Engineer: The target is a DHHA1 domain-containing protein from Betaproteobacteria.

Target sequence: RAKAELAVHAGAKLLDDAKDLGAAKLVAAQIEADAAALREIVTDLSGKSDNAVILLAAVNDGKISLCAGVSKPLTGKVKAGDLVKFAAEQVGGKGGGRPDLAQAGGTDAGKLPEMLVSVESWLCQKLS

Starting minibinder sequence: DDIFSYYDLGDENDRFYYAILYLATYRYLKEKGIERELSFEEFKEVVRENPEINDILGEIFTNLDKLDEEDKRILDKYMKKFLEIAKEQ

Predicted structure:
Amino acid sequence: RAKAELAVHAGAKLLDDAKDLGAAKLVAAQIEADAAALREIVTDLSGKSDNAVILLAAVNDGKISLCAGVSKPLTGKVKAGDLVKFAAEQVGGKGGGRPDLAQAGGTDAGKLPEMLVSVESWLCQKLS
Amino acid sequence: DDIFSYYDLGDENDRFYYAILYLATYRYLKEKGIERELSFEEFKEVVRENPEINDILGEIFTNLDKLDEEDKRILDKYMKKFLEIAKEQ
């Protein structure tokens, strides 16, 4: 419980550093979490806002877990499944999901920083 | 408003997602001593009743490079079956 509460608290601070793109707020970051916690944090962050686009990554035992979330009012413009597929391809993985919540894996942790930086441009194109 | 509220089986990435979800469901049931093919409706019901399958789903995505022959056979089979369902629309 203490670990889960700390992970949710650390995740909640991610919105404070979100990139404001006007139509959306973007969080694209690597955190320390297992796959279940990652999904819970993404769901919480995207549910707190009407215009959040979330991509979180975690690395455990050399493997990448990815989870993407999109606030439900924004899912008509931006789909979490599309985001997570864009991200996973860059790190040697595959994934998919719903418009509001999607998951993926990856194997190339060395590409993770570059992938995370690329999300802003991808999202700007989706919002235009 | 669940994992089955939106999908497009005509899209290859959605098919892949649901095929992996089927594999997670198969593993879940196998650990309980159940090894049989589920109808599409049974599959959805099992996932809805057993949210811990979503954790297995996440583990499979993290370890796609470690799928064994049985896993790959199931994945290939359900990629094809879900494509057939898409064509019936």

Analyst: All structures and outcomes here are computed predictions, with nothing measured in a lab.

Engineer: The binder's Asp55 forms a salt bridge with target Arg39. What does Asp55→Glu do?

Analyst: Predicted affinity is essentially unchanged, so the starting design stays. Glu55 finds no stable partner, and binder Asp1 loses its salt bridge to target Lys72, suggesting that neither pairing is critical.

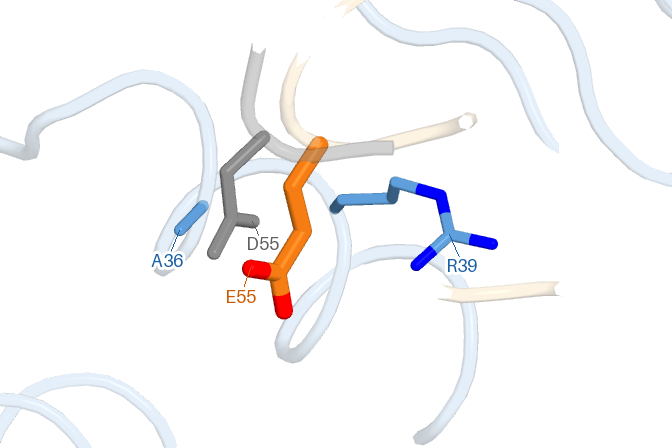
Asp55→Glu near target Ala36 and Arg39, with the old side chain gray, the new one orange and target residues blue. These views use one predicted model apiece and draw its polar contacts as dashes; the discussion ignores those that don't recur across predictions.

Engineer: Binder Tyr17 lies against target Gly96 and Gly97. What about Tyr17→Glu?

Analyst: The prediction is level, and Tyr17 stays. Glutamate still touches Gly96, hydrogen bonds to the Gly97 backbone and pairs with target Lys85. These polar contacts may compensate for the missing ring.

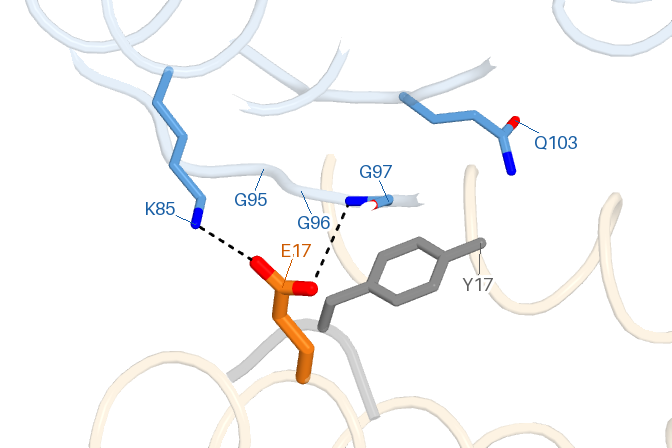
Tyr17→Glu with target Lys85, Gly96 and Gly97.

Engineer: Phe61, in the binder's third helix, rests on target Lys94, Gly95 and Ala104. How does Phe61→Glu fare?

Analyst: It is a predicted loss, and the binder can no longer be placed reliably. Burying a charge against this largely nonpolar patch is probably costly.

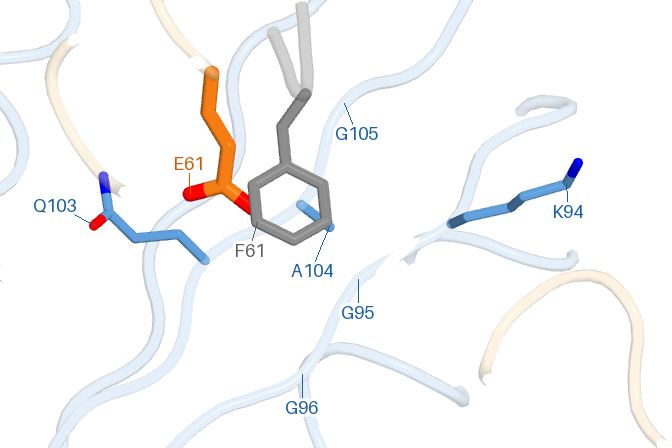
Phe61→Glu with target Lys94, Gly95 and Ala104.

Engineer: And Phe61→Val, at the same patch?

Analyst: No real change in affinity is expected, so Phe61 remains. Valine sits against target Gln103 and Ala104, which suggests that a smaller hydrophobic group can serve.

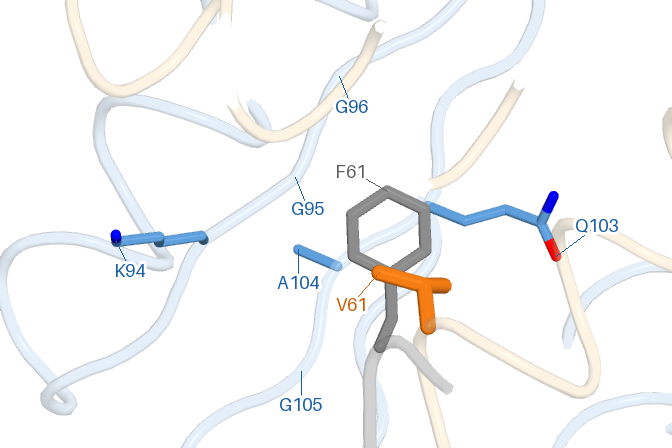
Phe61→Val with target Gln103 and Ala104.

Engineer: Asn13, in the binder's first helix, only grazes target Lys85. What follows from Asn13→Lys?

Analyst: A predicted gain, making this variant the best design so far. Lysine reaches target Glu89, and that salt bridge plausibly explains the benefit.

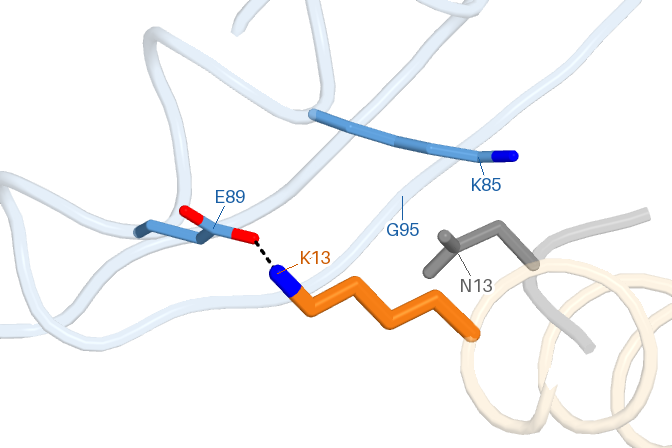
Asn13→Lys with target Lys85 and Glu89.

Engineer: The binder's loop residue Lys66 touches target Lys63, bringing like charges together. What about Lys66→Trp?

Analyst: This is expected to enhance affinity and is carried forward. Tryptophan lies against target Lys63 and Thr107, and binder Leu64 now meets target Lys94. Relieved repulsion and added packing apparently outweigh losing the salt bridges from binder Lys13 to target Glu89 and binder Asp65 to target Lys63.

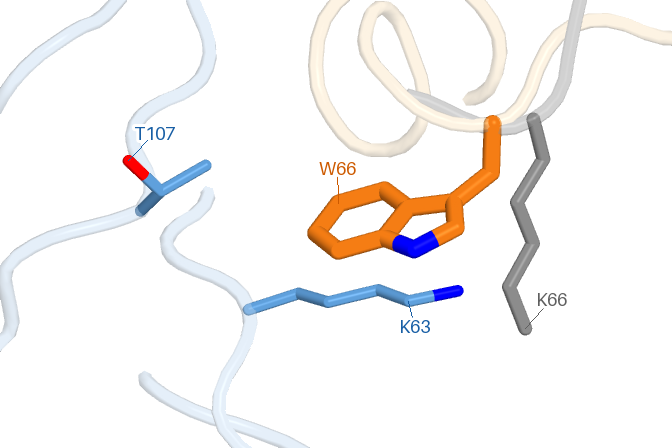
Lys66→Trp with target Lys63 and Thr107.

Engineer: Binder Thr62, in the third helix, nestles against target Lys63 and hydrogen bonds to target Ser65. What does Thr62→Ser do?

Analyst: It gives a predicted loss against the best design so far. Serine preserves the hydrogen bond but not the Lys63 contact, so threonine's methyl group seems to matter.

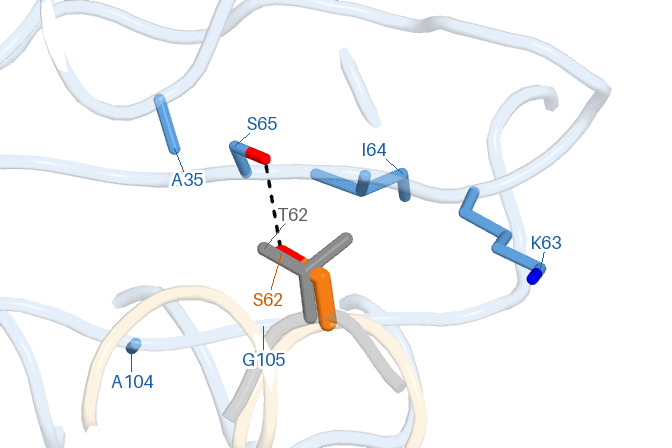
Thr62→Ser with target Lys63 and Ser65.

Engineer: Next door, the binder's Asn63 hydrogen bonds to the target's Lys63. How about Asn63→Thr?

Analyst: The mutation is expected to reduce affinity, so Asn63 stays. Threonine touches the lysine without hydrogen bonding, perhaps because its hydroxyl cannot reach as far as the amide.

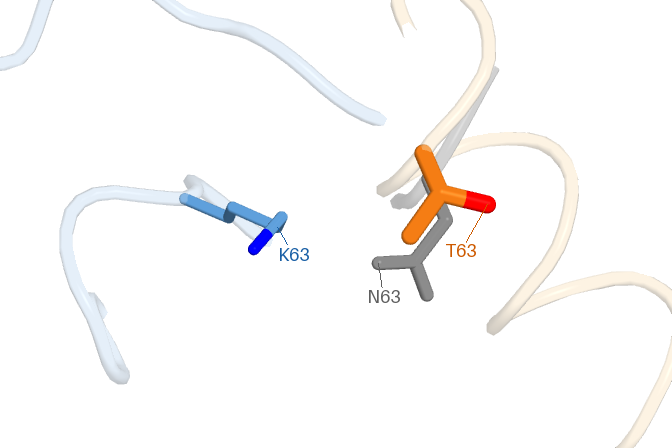
Asn63→Thr with target Lys63.

Engineer: Returning to binder Thr62 and its partners, target Lys63 and Ser65, what about Thr62→Ile?

Analyst: The result is a predicted loss. Isoleucine contacts both residues but has no hydroxyl for Ser65, so packing alone appears insufficient.

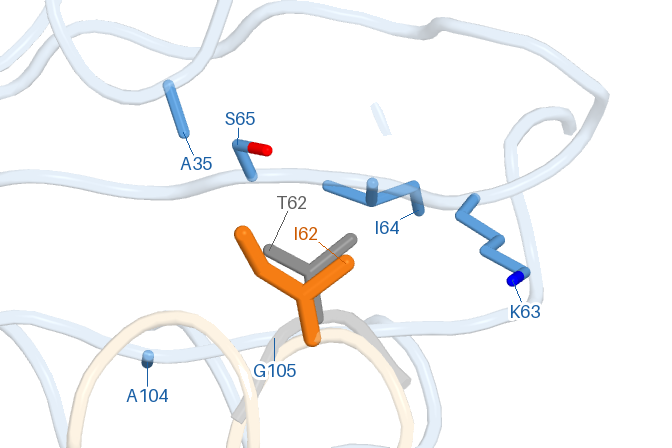
Thr62→Ile with target Lys63 and Ser65.

Engineer: And Thr62→Lys in that spot?

Analyst: That too is expected to reduce affinity. Lysine touches target Lys63 but gives up the Ser65 hydrogen bond, and its positive charge may be unwelcome there.

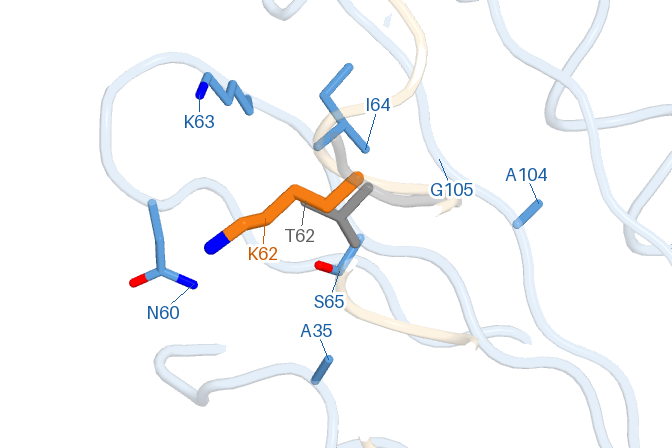
Thr62→Lys with target Lys63 and Ser65.

Engineer: What does Phe61→Tyr do where the binder's ring meets target Lys94, Gly95 and Ala104?

Analyst: It is neutral in the predictions and is not adopted. Tyrosine keeps the same partners, and its hydroxyl seems to add nothing.

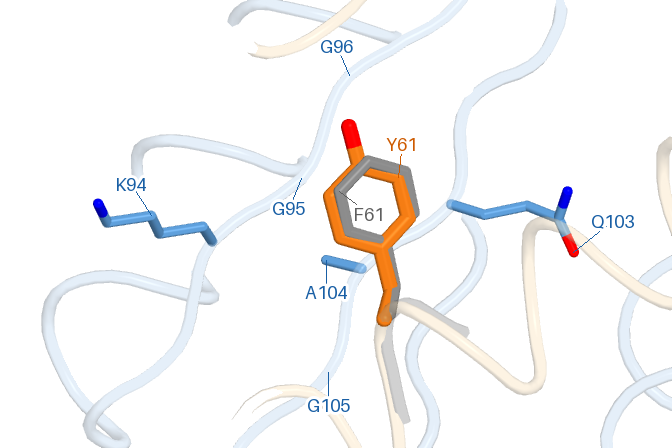
Phe61→Tyr with target Lys94, Gly95 and Ala104.

Engineer: Gly58, in the binder's third helix, just brushes target Gln103. What happens with Gly58→Pro?

Analyst: A large predicted loss, with no dependable model of the complex. Proline lacks the backbone hydrogen a helix needs, and its ring may also crowd the target.

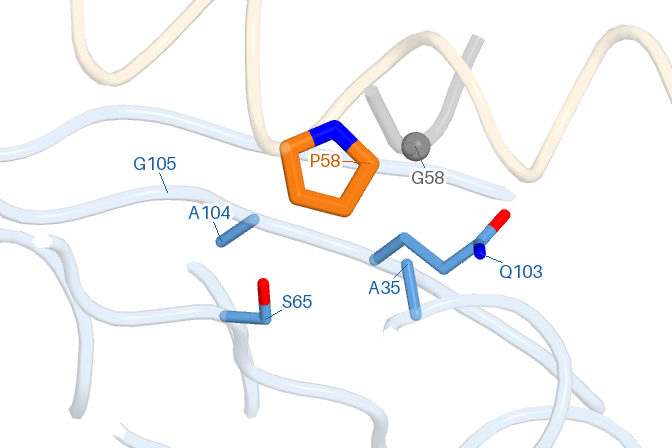
Gly58→Pro with target Ser65, Gln103 and Ala104.

Engineer: How does Thr62→Leu fare beside target Lys63 and Ser65?

Analyst: It is expected to reduce affinity sharply, and the binder's placement becomes uncertain. Leucine has no hydroxyl and branches farther from the backbone than threonine or isoleucine, so it may fit poorly.

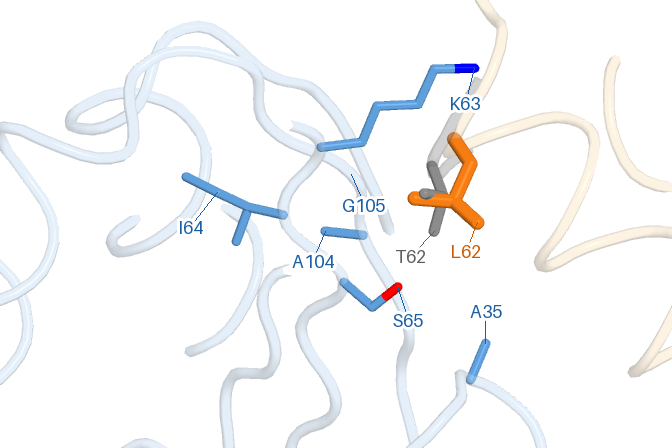
Thr62→Leu with target Lys63 and Ser65.

Engineer: Phe16, in the binder's first helix, leans on target Lys94. What about Phe16→Leu?

Analyst: Predicted affinity holds steady, and Phe16 is retained. Leucine maintains the Lys94 contact while binder Phe61 picks up target Gln103, so the ring seems dispensable in this design.

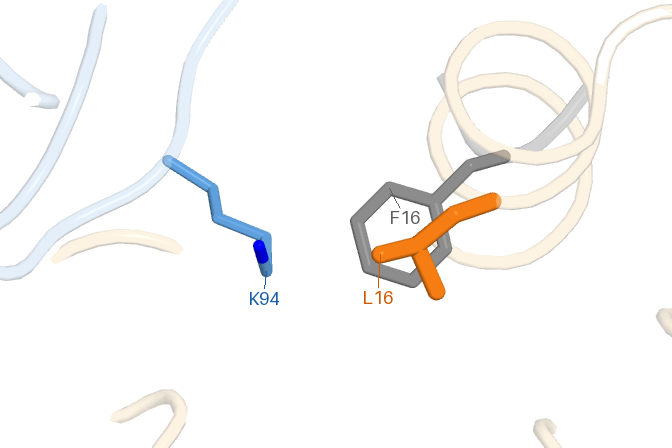
Phe16→Leu with target Lys94.

Engineer: And Thr62→Gly, at the position facing target Lys63 and Ser65?

Analyst: The predicted loss is large, and no trustworthy arrangement emerges. Glycine offers neither packing nor a hydroxyl, and it may loosen the helix too.

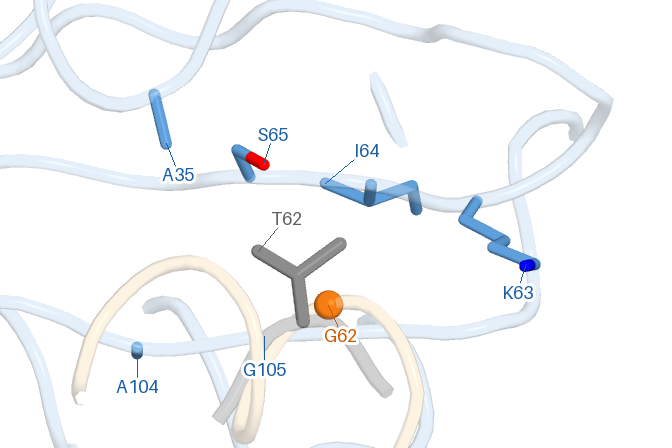
Thr62→Gly with target Lys63 and Ser65.

Engineer: Binder Asp14, in the first helix, makes only glancing contact with target Lys85. What does Asp14→Leu do?

Analyst: It brings a predicted gain and joins the best design so far. Leucine settles against target Arg98, and the binder shifts. Binder Tyr6 gains target Arg98 and Asp100, and binder Lys13 gains target Gly81, while binder Ile3 leaves Arg98 and binder Tyr7 loses its packing and hydrogen bond with target Gly97. Leucine probably suits arginine's nonpolar stem, though the rearrangement may also contribute.

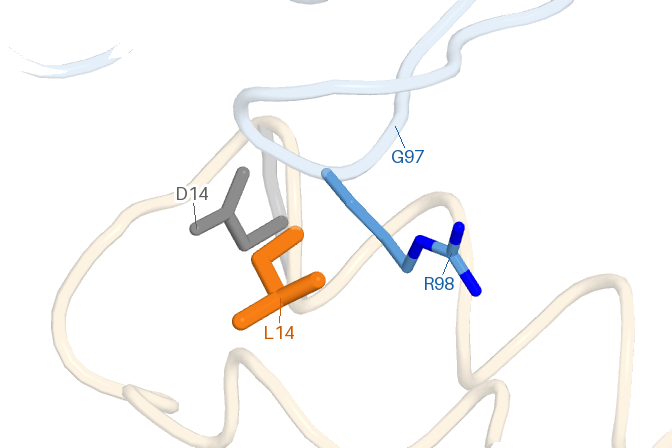
Asp14→Leu with target Gly97 and Arg98, the old binder laid onto the new pose.

Engineer: Binder Lys13 now touches target Gly81, Asp82 and Lys85, with a salt bridge to Asp82 and a backbone hydrogen bond to target Gly97. What about the reversal, Lys13→Asn?

Analyst: It is expected to enhance affinity and is kept. Asparagine retains the Gly81 contact and the backbone bond, and hydrogen bonds to Asp82. With the earlier Glu89 pairing already gone, a short neutral side chain may fit better and avoid repulsion from Lys85.

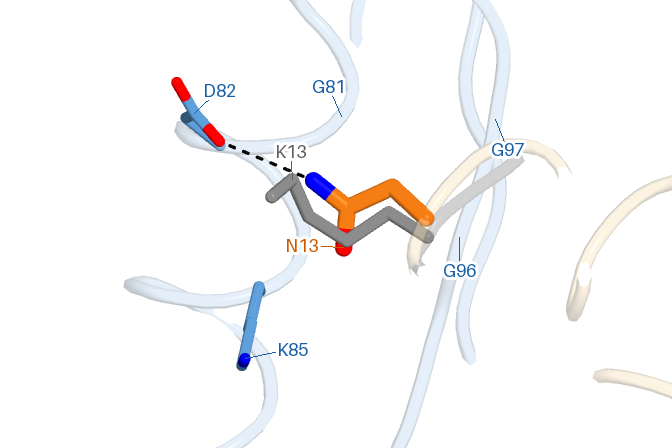
Lys13→Asn with target Gly81, Asp82, Lys85 and Gly97.

Engineer: Binder Phe16 now covers target Lys94 and Gly95. How does Phe16→Leu fare in this setting?

Analyst: Here it is a predicted loss, so Phe16 stays. Leucine holds Gly95 but not Lys94, although binder Ile3 gains target Arg98 and binder Phe61 gains target Gly96. After the shift, the larger ring may be needed to reach Lys94.

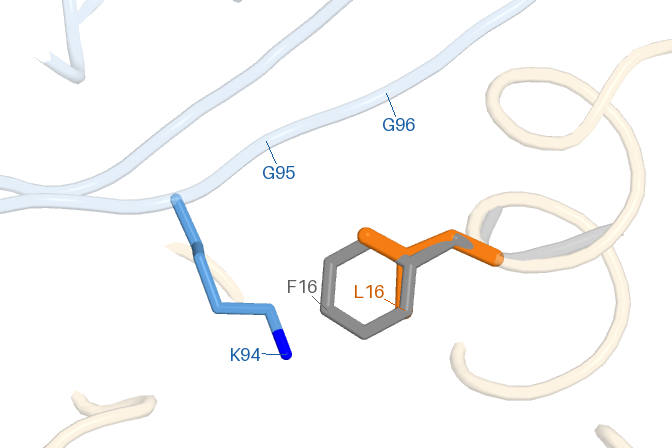
Phe16→Leu with target Lys94, Gly95 and Gly96.

Engineer: The binder's loop residue Asp65 skims target Gly92 and Thr107. What about Asp65→Glu?

Analyst: The prediction hardly moves, and Asp65 remains. The longer side chain rests on Thr107, apparently too peripheral a contact to matter.

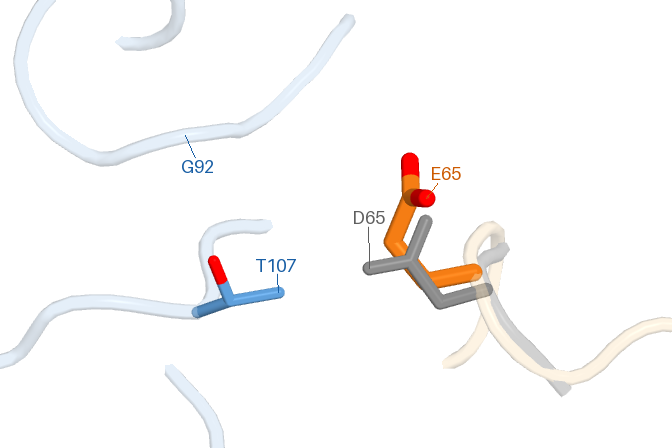
Asp65→Glu with target Gly92 and Thr107.

Engineer: Which design is best overall?

Analyst: The one carrying Asp14→Leu/Lys66→Trp, with position 13 back to asparagine. It shows a large predicted gain over the start, and its interface is modelled with confidence.

Final sequence: DDIFSYYDLGDENLRFYYAILYLATYRYLKEKGIERELSFEEFKEVVRENPEINDILGEIFTNLDWLDEEDKRILDKYMKKFLEIAKEQ

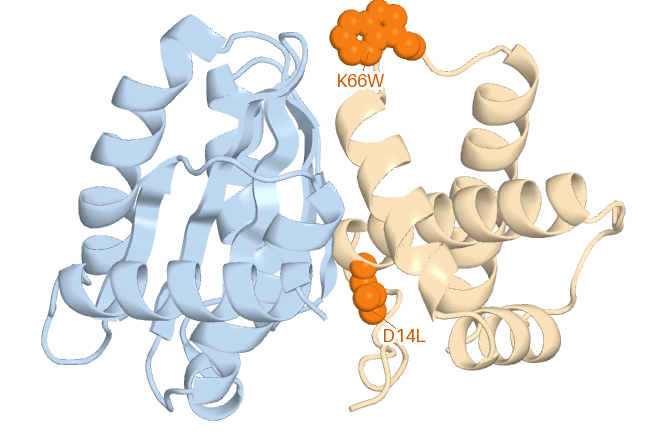
The final complex, with the target pale blue, the binder pale orange and side chains that differ from the start as orange spheres.

Engineer: What does this target want from a binder?

Analyst: The predictions favor nonpolar cover for the target's stretch from Lys94 to Arg98, supplied by binder Leu14, Phe16, Tyr17 and Phe61, although position 17 also tolerated glutamate in the starting design. Position 61 accepts valine or tyrosine, whereas position 16 prefers phenylalanine to leucine in the final arrangement.

Around target Lys63 and Ser65, they favor threonine at binder position 62, apparently for its compact pairing of methyl and hydroxyl, a hydrogen-bonding asparagine at 63, and tryptophan at 66. The preference at binder position 13 depends on its surroundings, with asparagine favored once it faces target Asp82.

The predictions argue against glutamate at binder position 61, proline at 58, lysine at 66 beside target Lys63, and every tested replacement of Thr62, especially leucine and glycine.